Designing a minibinder against bacterial hydroxymethylglutaryl-CoA reductase

The target is bacterial hydroxymethylglutaryl-CoA reductase, possibly a single domain of it.

Target sequence: MVSIPPFLLRRLYVKGSLRRTDDGFEFQLRNQLGSGYARQMLPLKVNGKEVPLEQCSFSVDGQETPFTAVTPERPFTLALNRTTIVKVRGVPLEPGTHKVAMGFVVQGFGALSFDFTDVVS

Starting binder: EKLTAKEMRNLYKFPPNGNPEGFRIFLEELLKEGMREEAERLAKHYEKKSKEFKEIGKELLEQ

The predicted pose of the binder on its target:
């Protein structure tokens, strides 16, 4: 069921942070909304196409957490007011506009999701 | 556009559990979407809850 409308959660995305890397892309999240514990990540979507969980990770202060490492026993949280980088490997982005959708299961809320559209040069 | 009653109940319990900035952000986004009534309900909910907490604190902490 829908728990929090995606347009409210979209404020997690740092506008302008979508950028290309050597073998994929990355973007930034900054949690100004509130604390929660994600117990499972869902496959990220790029322009409607799913990306395997194995190709995605969070990076906080250089410390990386693969999406596959997020479990009910080892949940992940976005620290308030800190920047988290989401890194995606094996999915190169062409210059231009892209839509990225992110989903996760949060304790007490169920599955949450949001998407954003931004430009890569 | 309007939020369902279920969506509103979830807003009441999520966010801004002690995080005023999250509350600010939710109001901003609701207003941007033309959801003034929902924004007013959210604000009124937290105002009422704050008053309830204050009354309980007053009752139990006074000598």

All structures and binding outcomes here are computed predictions, and none comes from an experiment.

Trial 1 gives the binder lysine in place of Ile25, lysine in place of Glu33 and glutamate in place of Met35. It scores below the starting design, which remains the baseline. Ile25 lies against target Arg11, Gln32 and Leu33, while Glu33 and Met35 cover target Phe7. The variant has no reliable placement, perhaps because it brings positive charge near Arg11 and removes a nonpolar partner of Phe7.

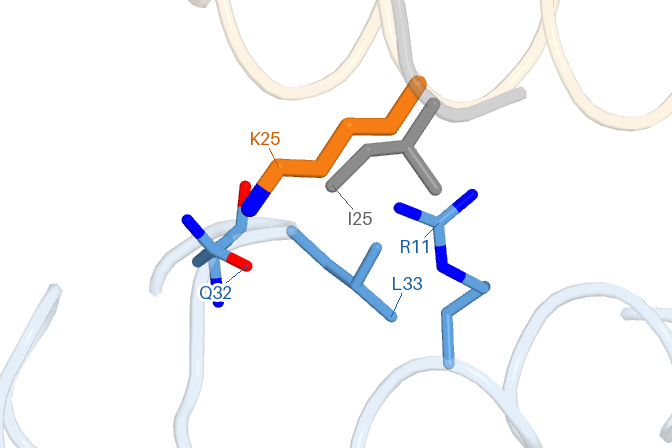
Lysine (orange) in place of Ile25 (gray), overlaid on the earlier pose, with target Arg11, Gln32 and Leu33 in blue. Only one of the repeated predictions is pictured each time, with dashes for its possible hydrogen bonds; the text follows the consensus of the predictions, so the two can differ.

Trial 2 puts glutamine in place of Glu7, isoleucine in place of Leu11 and arginine in place of Lys13. The set is predicted to improve binding and is carried forward. Ile11 keeps target Leu8 and adds target Pro5. Arg13, like the lysine, hydrogen-bonds to the backbone of target Gly108 and rests on target Phe109, while position 7 stays marginal. Binder Pro15 gains target Leu33, though binder Asn10 loses its hydrogen bond to target Ser3. The extra nonpolar contact may explain the gain, but no change is isolated.

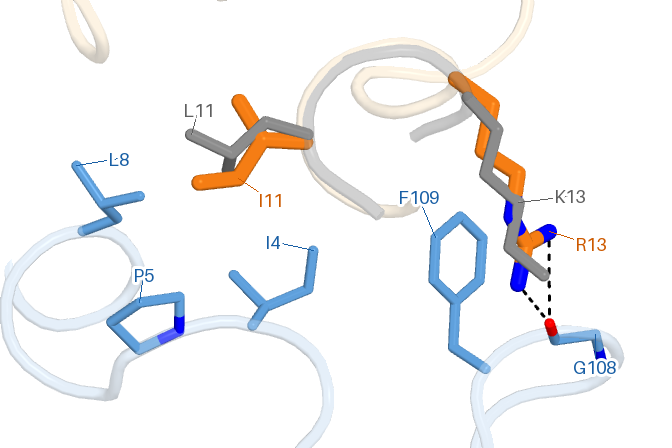
Isoleucine in place of Leu11 and arginine in place of Lys13, with target Pro5, Leu8, Gly108 and Phe109.

Trial 3 has methionine in place of Gln7, glutamate in place of Arg13 and tyrosine in place of Phe14. It scores far below the baseline, and its binding position is uncertain. Phe14 sits among target Ile4, Leu9 and Phe109, a nonpolar cluster where a hydroxyl may be hard to bury. Losing the arginine beside target Gly108 could also contribute.

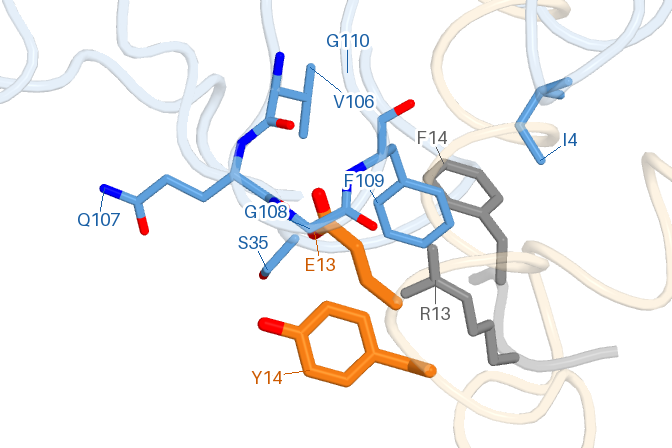
Tyrosine in place of Phe14 and glutamate in place of Arg13, overlaid on the earlier pose, with target Ile4, Gly108 and Phe109.

Trial 4, with glutamine in place of Asn17, histidine in place of Asn19 and methionine in place of Glu21, underperforms in silico. Gln17 only grazes the target, Met21 meets target Gln32, and His19 leans on target Leu80. However, the hydrogen bonds from Asn19 to the backbone of target Gln32 and Leu33 disappear, and they are plausibly worth more than the new packing.

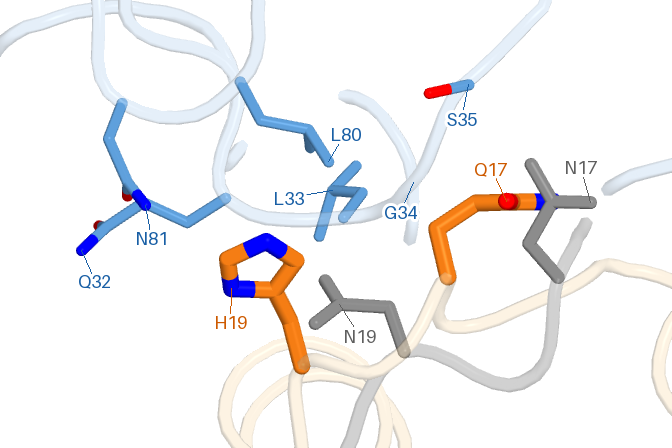
Histidine in place of Asn19 and glutamine in place of Asn17, with target Gln32, Leu33, Ser35 and Leu80.

Trial 5 uses histidine in place of Phe14, arginine in place of Glu29 and aspartate in place of Glu33. These are predicted to impair binding severely, and no dependable complex emerges. Baseline Glu29 lies across target Phe7 and Leu8 and forms a salt bridge with target Arg11, so arginine probably turns attraction into repulsion. The other changes offer less nonpolar surface.

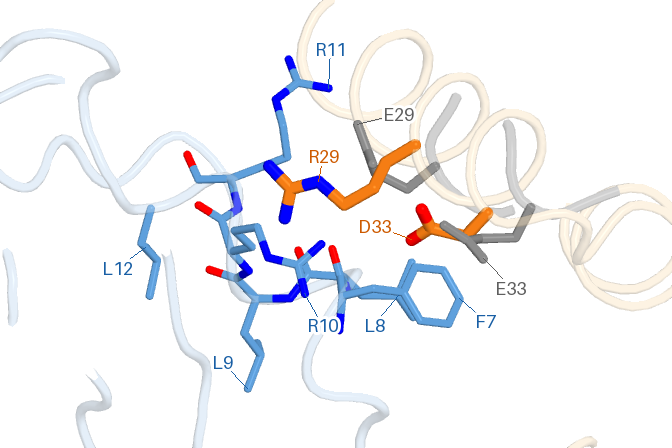
Arginine in place of Glu29 and aspartate in place of Glu33, overlaid on the earlier pose, with target Phe7, Leu8 and Arg11.

Trial 6 puts valine in place of Arg13, threonine in place of Glu21 and valine in place of Gly22. It greatly underperforms in silico and cannot be placed with confidence. Gly22 makes a backbone-to-backbone hydrogen bond with target Gln32, a close approach that a branched side chain may obstruct. Val13 would also lack the arginine's reach toward target Gly108.

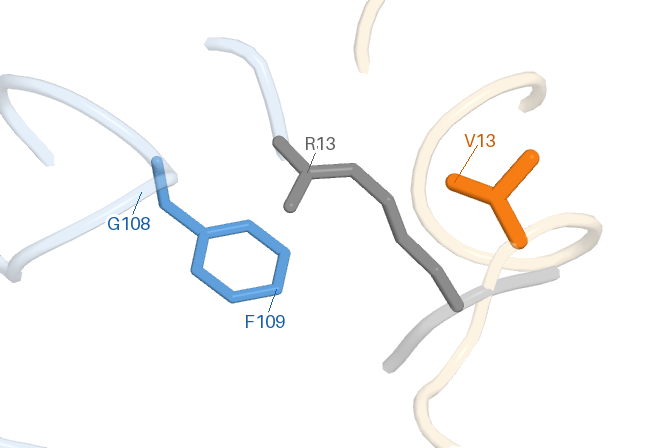
Valine in place of Arg13, overlaid on the earlier pose, with target Gly108 and Phe109.

Trial 7 makes one change, isoleucine in place of Pro15. It scores above the baseline and is kept. Local packing does not explain this, since Ile15 touches target Leu33 less than proline does. Elsewhere, binder Thr4 and Gln7 reach target Met1, Gln7 hydrogen-bonds to the backbone of target Val2, and binder Ile11 leaves target Pro5. A less constrained loop may let the first helix settle differently.

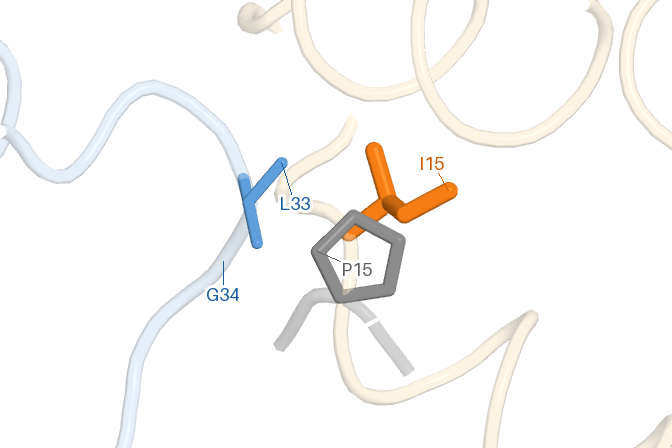
Isoleucine in place of Pro15, with target Leu33 and Gly34.

Trial 8 brings glutamine in place of Phe14, aspartate in place of Glu29 and phenylalanine in place of Leu30. It scores far below the baseline, with no trustworthy bound structure. Glutamine is polar for a position now surrounded by target Ile4, Leu9, Leu33 and Phe109. Aspartate may fall short of target Arg11, and a ring at position 30 may crowd target Phe7 and Leu8.

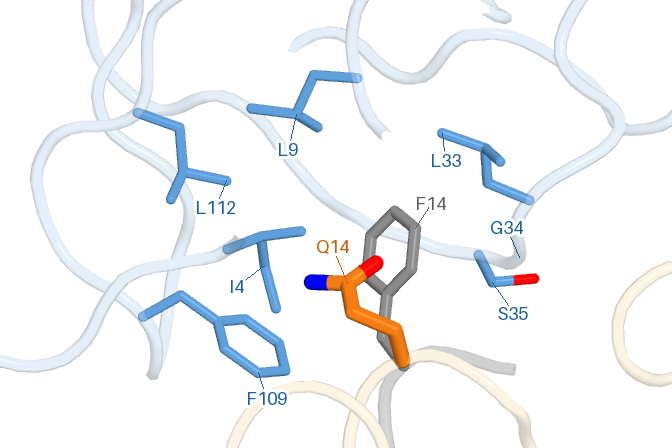
Glutamine in place of Phe14, with target Ile4, Leu9, Leu33 and Phe109.

Trial 9 carries threonine in place of Asn10, tyrosine in place of Phe14 and asparagine in place of Glu28. It is predicted to impair binding heavily, and its contacts are unresolved. In this baseline Asn10 again hydrogen-bonds to the backbone of target Ser3, and Glu28 pairs with target Arg11. The changes endanger that bond, remove the charge pair and bring a hydroxyl to the nonpolar cluster, any of which could matter.

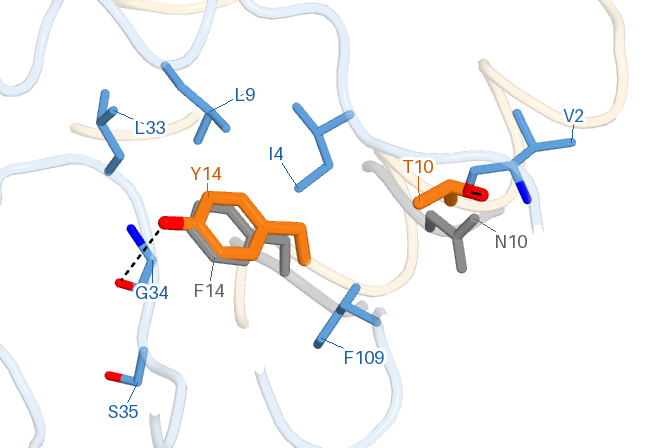
Tyrosine in place of Phe14 and threonine in place of Asn10, with target Ile4, Leu9 and Phe109.

Trial 10, with tryptophan in place of Leu3, glutamate in place of Phe14 and isoleucine in place of Phe26, underperforms in silico by a wide margin. No clear binding mode remains. Burying a charge at position 14 is a likely cost, though the changes may also disturb Leu3 against target Pro5 and Phe26 against target Leu8 and Leu33.

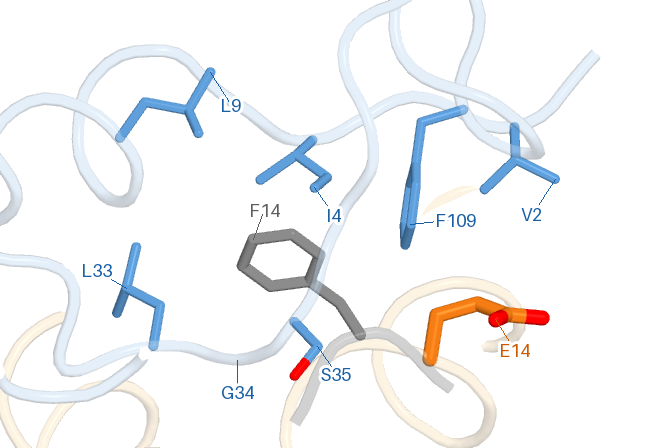
Glutamate in place of Phe14, with target Ile4, Leu9, Leu33 and Phe109.

Trial 11 puts glutamate in place of Gln7, proline in place of Ile15 and leucine in place of Met35. The result scores far below the baseline. Leu35 still covers target Phe7, but Glu7 trades target Met1 and the Val2 hydrogen bond for target Pro5, and Pro15 makes no lasting contact. Binder Thr4, Asn10 and Phe14 lose target Met1, Phe109 and Leu9 respectively, which suggests that the adjustment of trial 7 is undone.

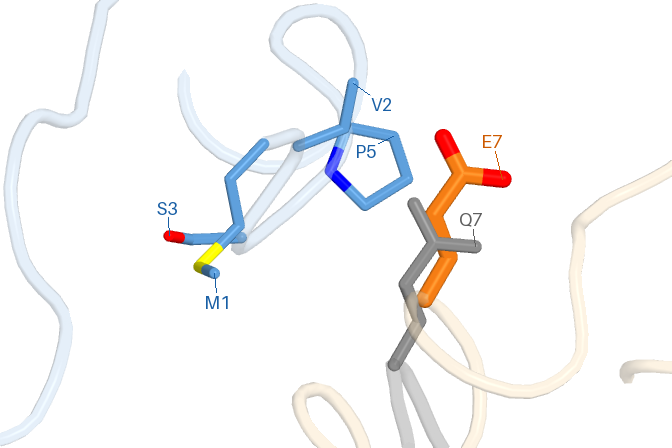
Glutamate in place of Gln7, with target Met1, Val2, Ser3 and Pro5.

Trial 12 has leucine in place of Ile15, tyrosine in place of Phe26 and asparagine in place of Glu29. Together they are predicted to impair binding greatly, leaving the placement in doubt. Plausible causes are the loss of Glu29's salt bridge to target Arg11 and a new hydroxyl near target Leu8 and Leu33.

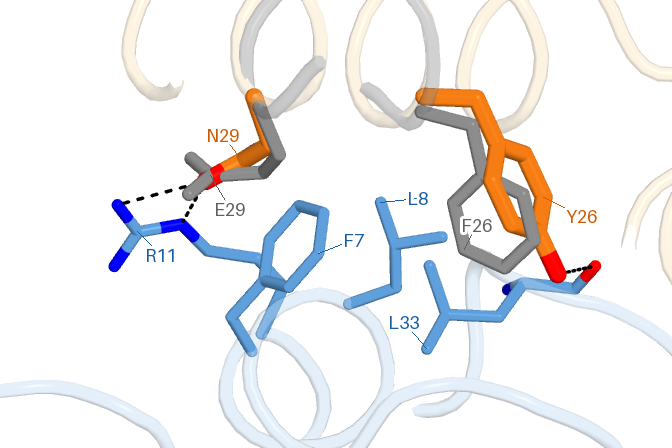
Asparagine in place of Glu29 and tyrosine in place of Phe26, with target Phe7, Leu8, Arg11 and Leu33.

Trial 13, with asparagine in place of Glu1 and leucine in place of Phe14, outperforms the baseline in silico, and both changes stay. Position 1 has no stable contact either way. Leu14 keeps target Gly34 and Phe109 but gives up target Ile4, Leu9, Leu33 and a backbone hydrogen bond with target Ser35. These losses do not explain the gain, but position 14 evidently need not be aromatic.

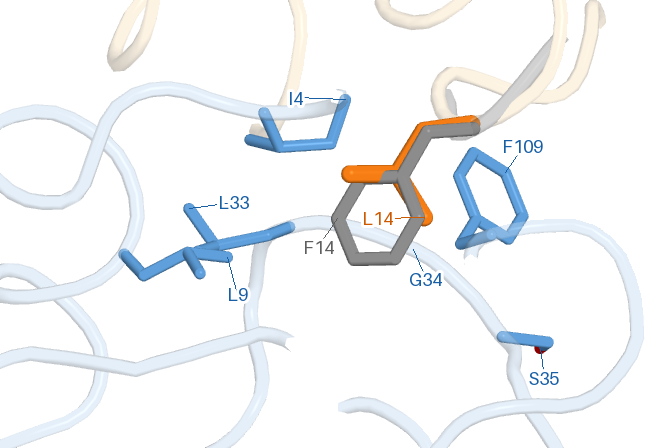
Leucine in place of Phe14, with target Ile4, Gly34, Ser35 and Phe109.

Trial 14 uses serine in place of Arg13 and valine in place of Glu29, and scores below the baseline. Ser13 loses the bond to target Gly108 and only brushes target Phe109. Val29 still contacts target Phe7, Leu8 and Arg11, but the salt bridges from binder positions 28 and 29 are gone. The retained packing may limit the damage.

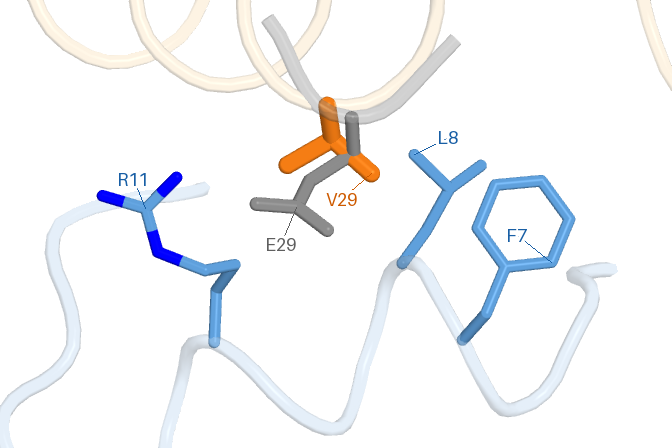
Valine in place of Glu29, with target Phe7, Leu8 and Arg11.

Trial 15 brings tyrosine in place of Asn10, asparagine in place of Leu14 and tyrosine in place of Glu29. It underperforms sharply in silico, without a credible bound arrangement. Large rings displace the partners of target Ser3 and Arg11, and a polar amide probably suits target Phe109 less than leucine does.

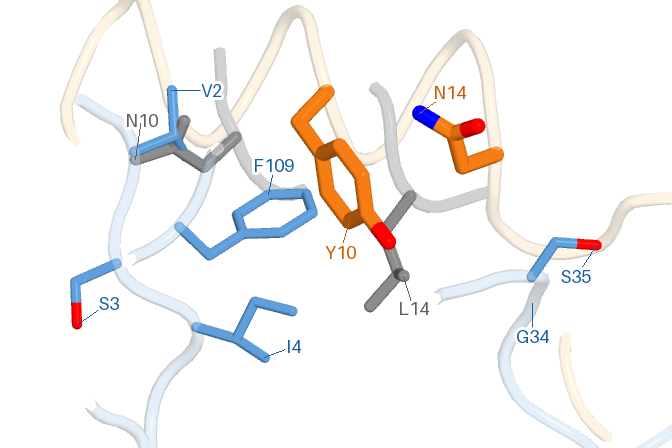
Tyrosine in place of Asn10 and asparagine in place of Leu14, with target Ser3, Ile4, Gly34 and Phe109.

Trial 16 puts threonine in place of Arg13 and arginine in place of Ile25. The pair scores far below the baseline and yields no reliable complex. As in trial 1, a positive charge at position 25 may repel target Arg11, and threonine is probably too short to reach target Gly108.

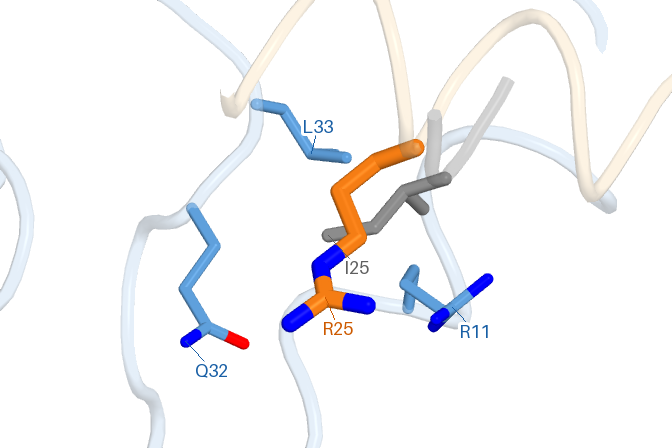
Arginine in place of Ile25, with target Arg11, Gln32 and Leu33.

Trial 17, lysine in place of Arg13, scores about level with the baseline, so arginine stays. Lysine rests on target Phe109 without the hydrogen bond to target Gly108. A long, positively charged side chain may therefore matter more than that bond.

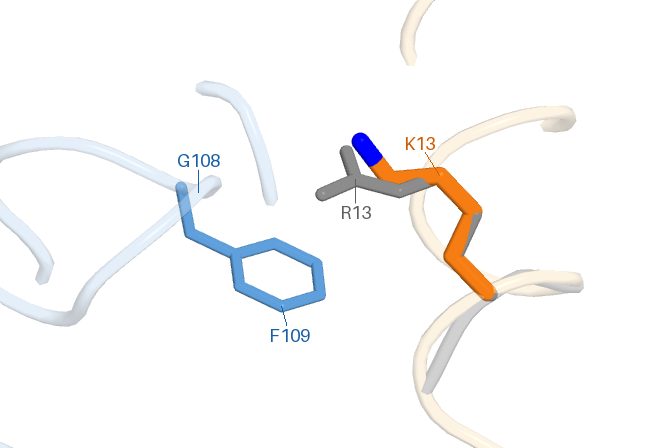
Lysine in place of Arg13, with target Gly108 and Phe109.

Trial 18 has serine in place of Lys2, alanine in place of Phe26 and aspartate in place of Glu55. It is predicted to improve binding greatly and becomes the baseline. Positions 2 and 55 have no persistent target contact. Ala26 keeps target Leu8 and releases target Leu33, while binder Asn19 gains target Leu80. Removing the ring may let the second helix seat better, although that change is never tested alone.

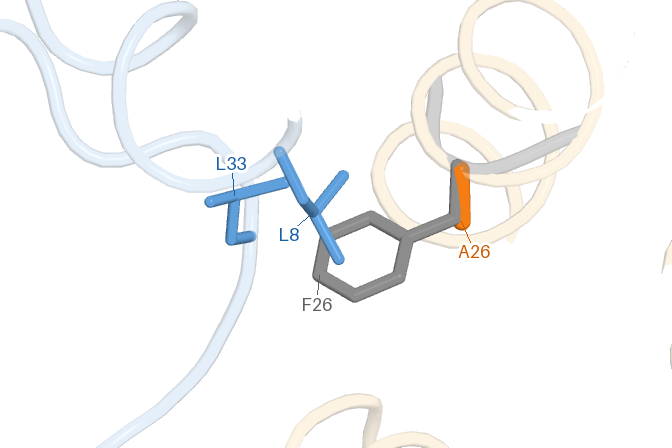
Alanine in place of Phe26, with target Leu8 and Leu33.

Trial 19, with aspartate in place of Asn10 and glutamine in place of Gly22, scores far below the baseline. Its position on the target is uncertain. Aspartate's side chain cannot donate a hydrogen bond to the backbone of target Ser3, and glutamine may block the close approach to target Gln32.

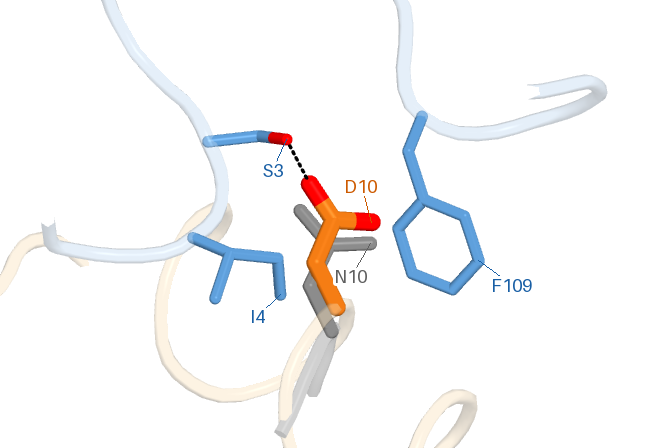
Aspartate in place of Asn10, with target Ser3, Ile4 and Phe109.

The best design, from trial 18, scores far above the start: NSLTAKQMRNIYRLIPNGNPEGFRIALEELLKEGMREEAERLAKHYEKKSKEFKDIGKELLEQ

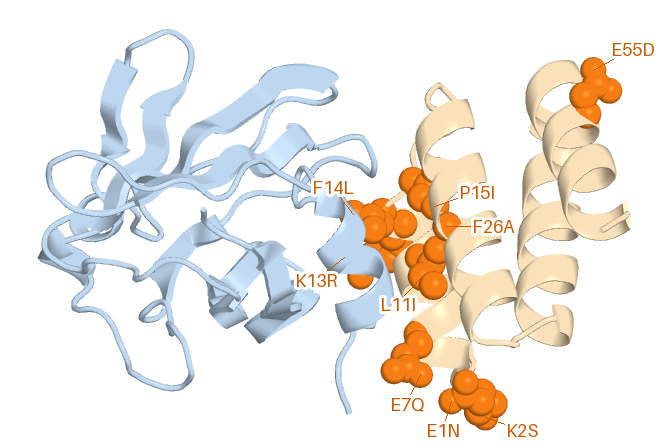
The final complex, with the target pale blue, the binder pale orange and side chains that differ from the start as orange spheres.

The predictions favor a binder that combines moderately sized nonpolar side chains with hydrogen bonds to the target's loop backbone. For packing, that means Leu3 on target Pro5, Ile11 and a small Ala26 on target Leu8, Leu14 by target Ile4 and Gly34, Ile25 by target Leu33, and Leu30, Glu33 and Met35 around target Phe7. For hydrogen bonds, they favor Gln7 and Asn10 toward target Val2 and Ser3, and Asn19 and Gly22 toward target Gln32. They also prefer a long basic residue at position 13 over target Phe109, isoleucine to proline at 15, and glutamates at 28 and 29 facing target Arg11.

The predictions disfavor polar or charged groups at binder position 14, short side chains at 13, added bulk at 22, positive charge at 25 or 29, and loss of the asparagines at 10 and 19. These cautions come from changes made in combination, so the share of each remains an inference.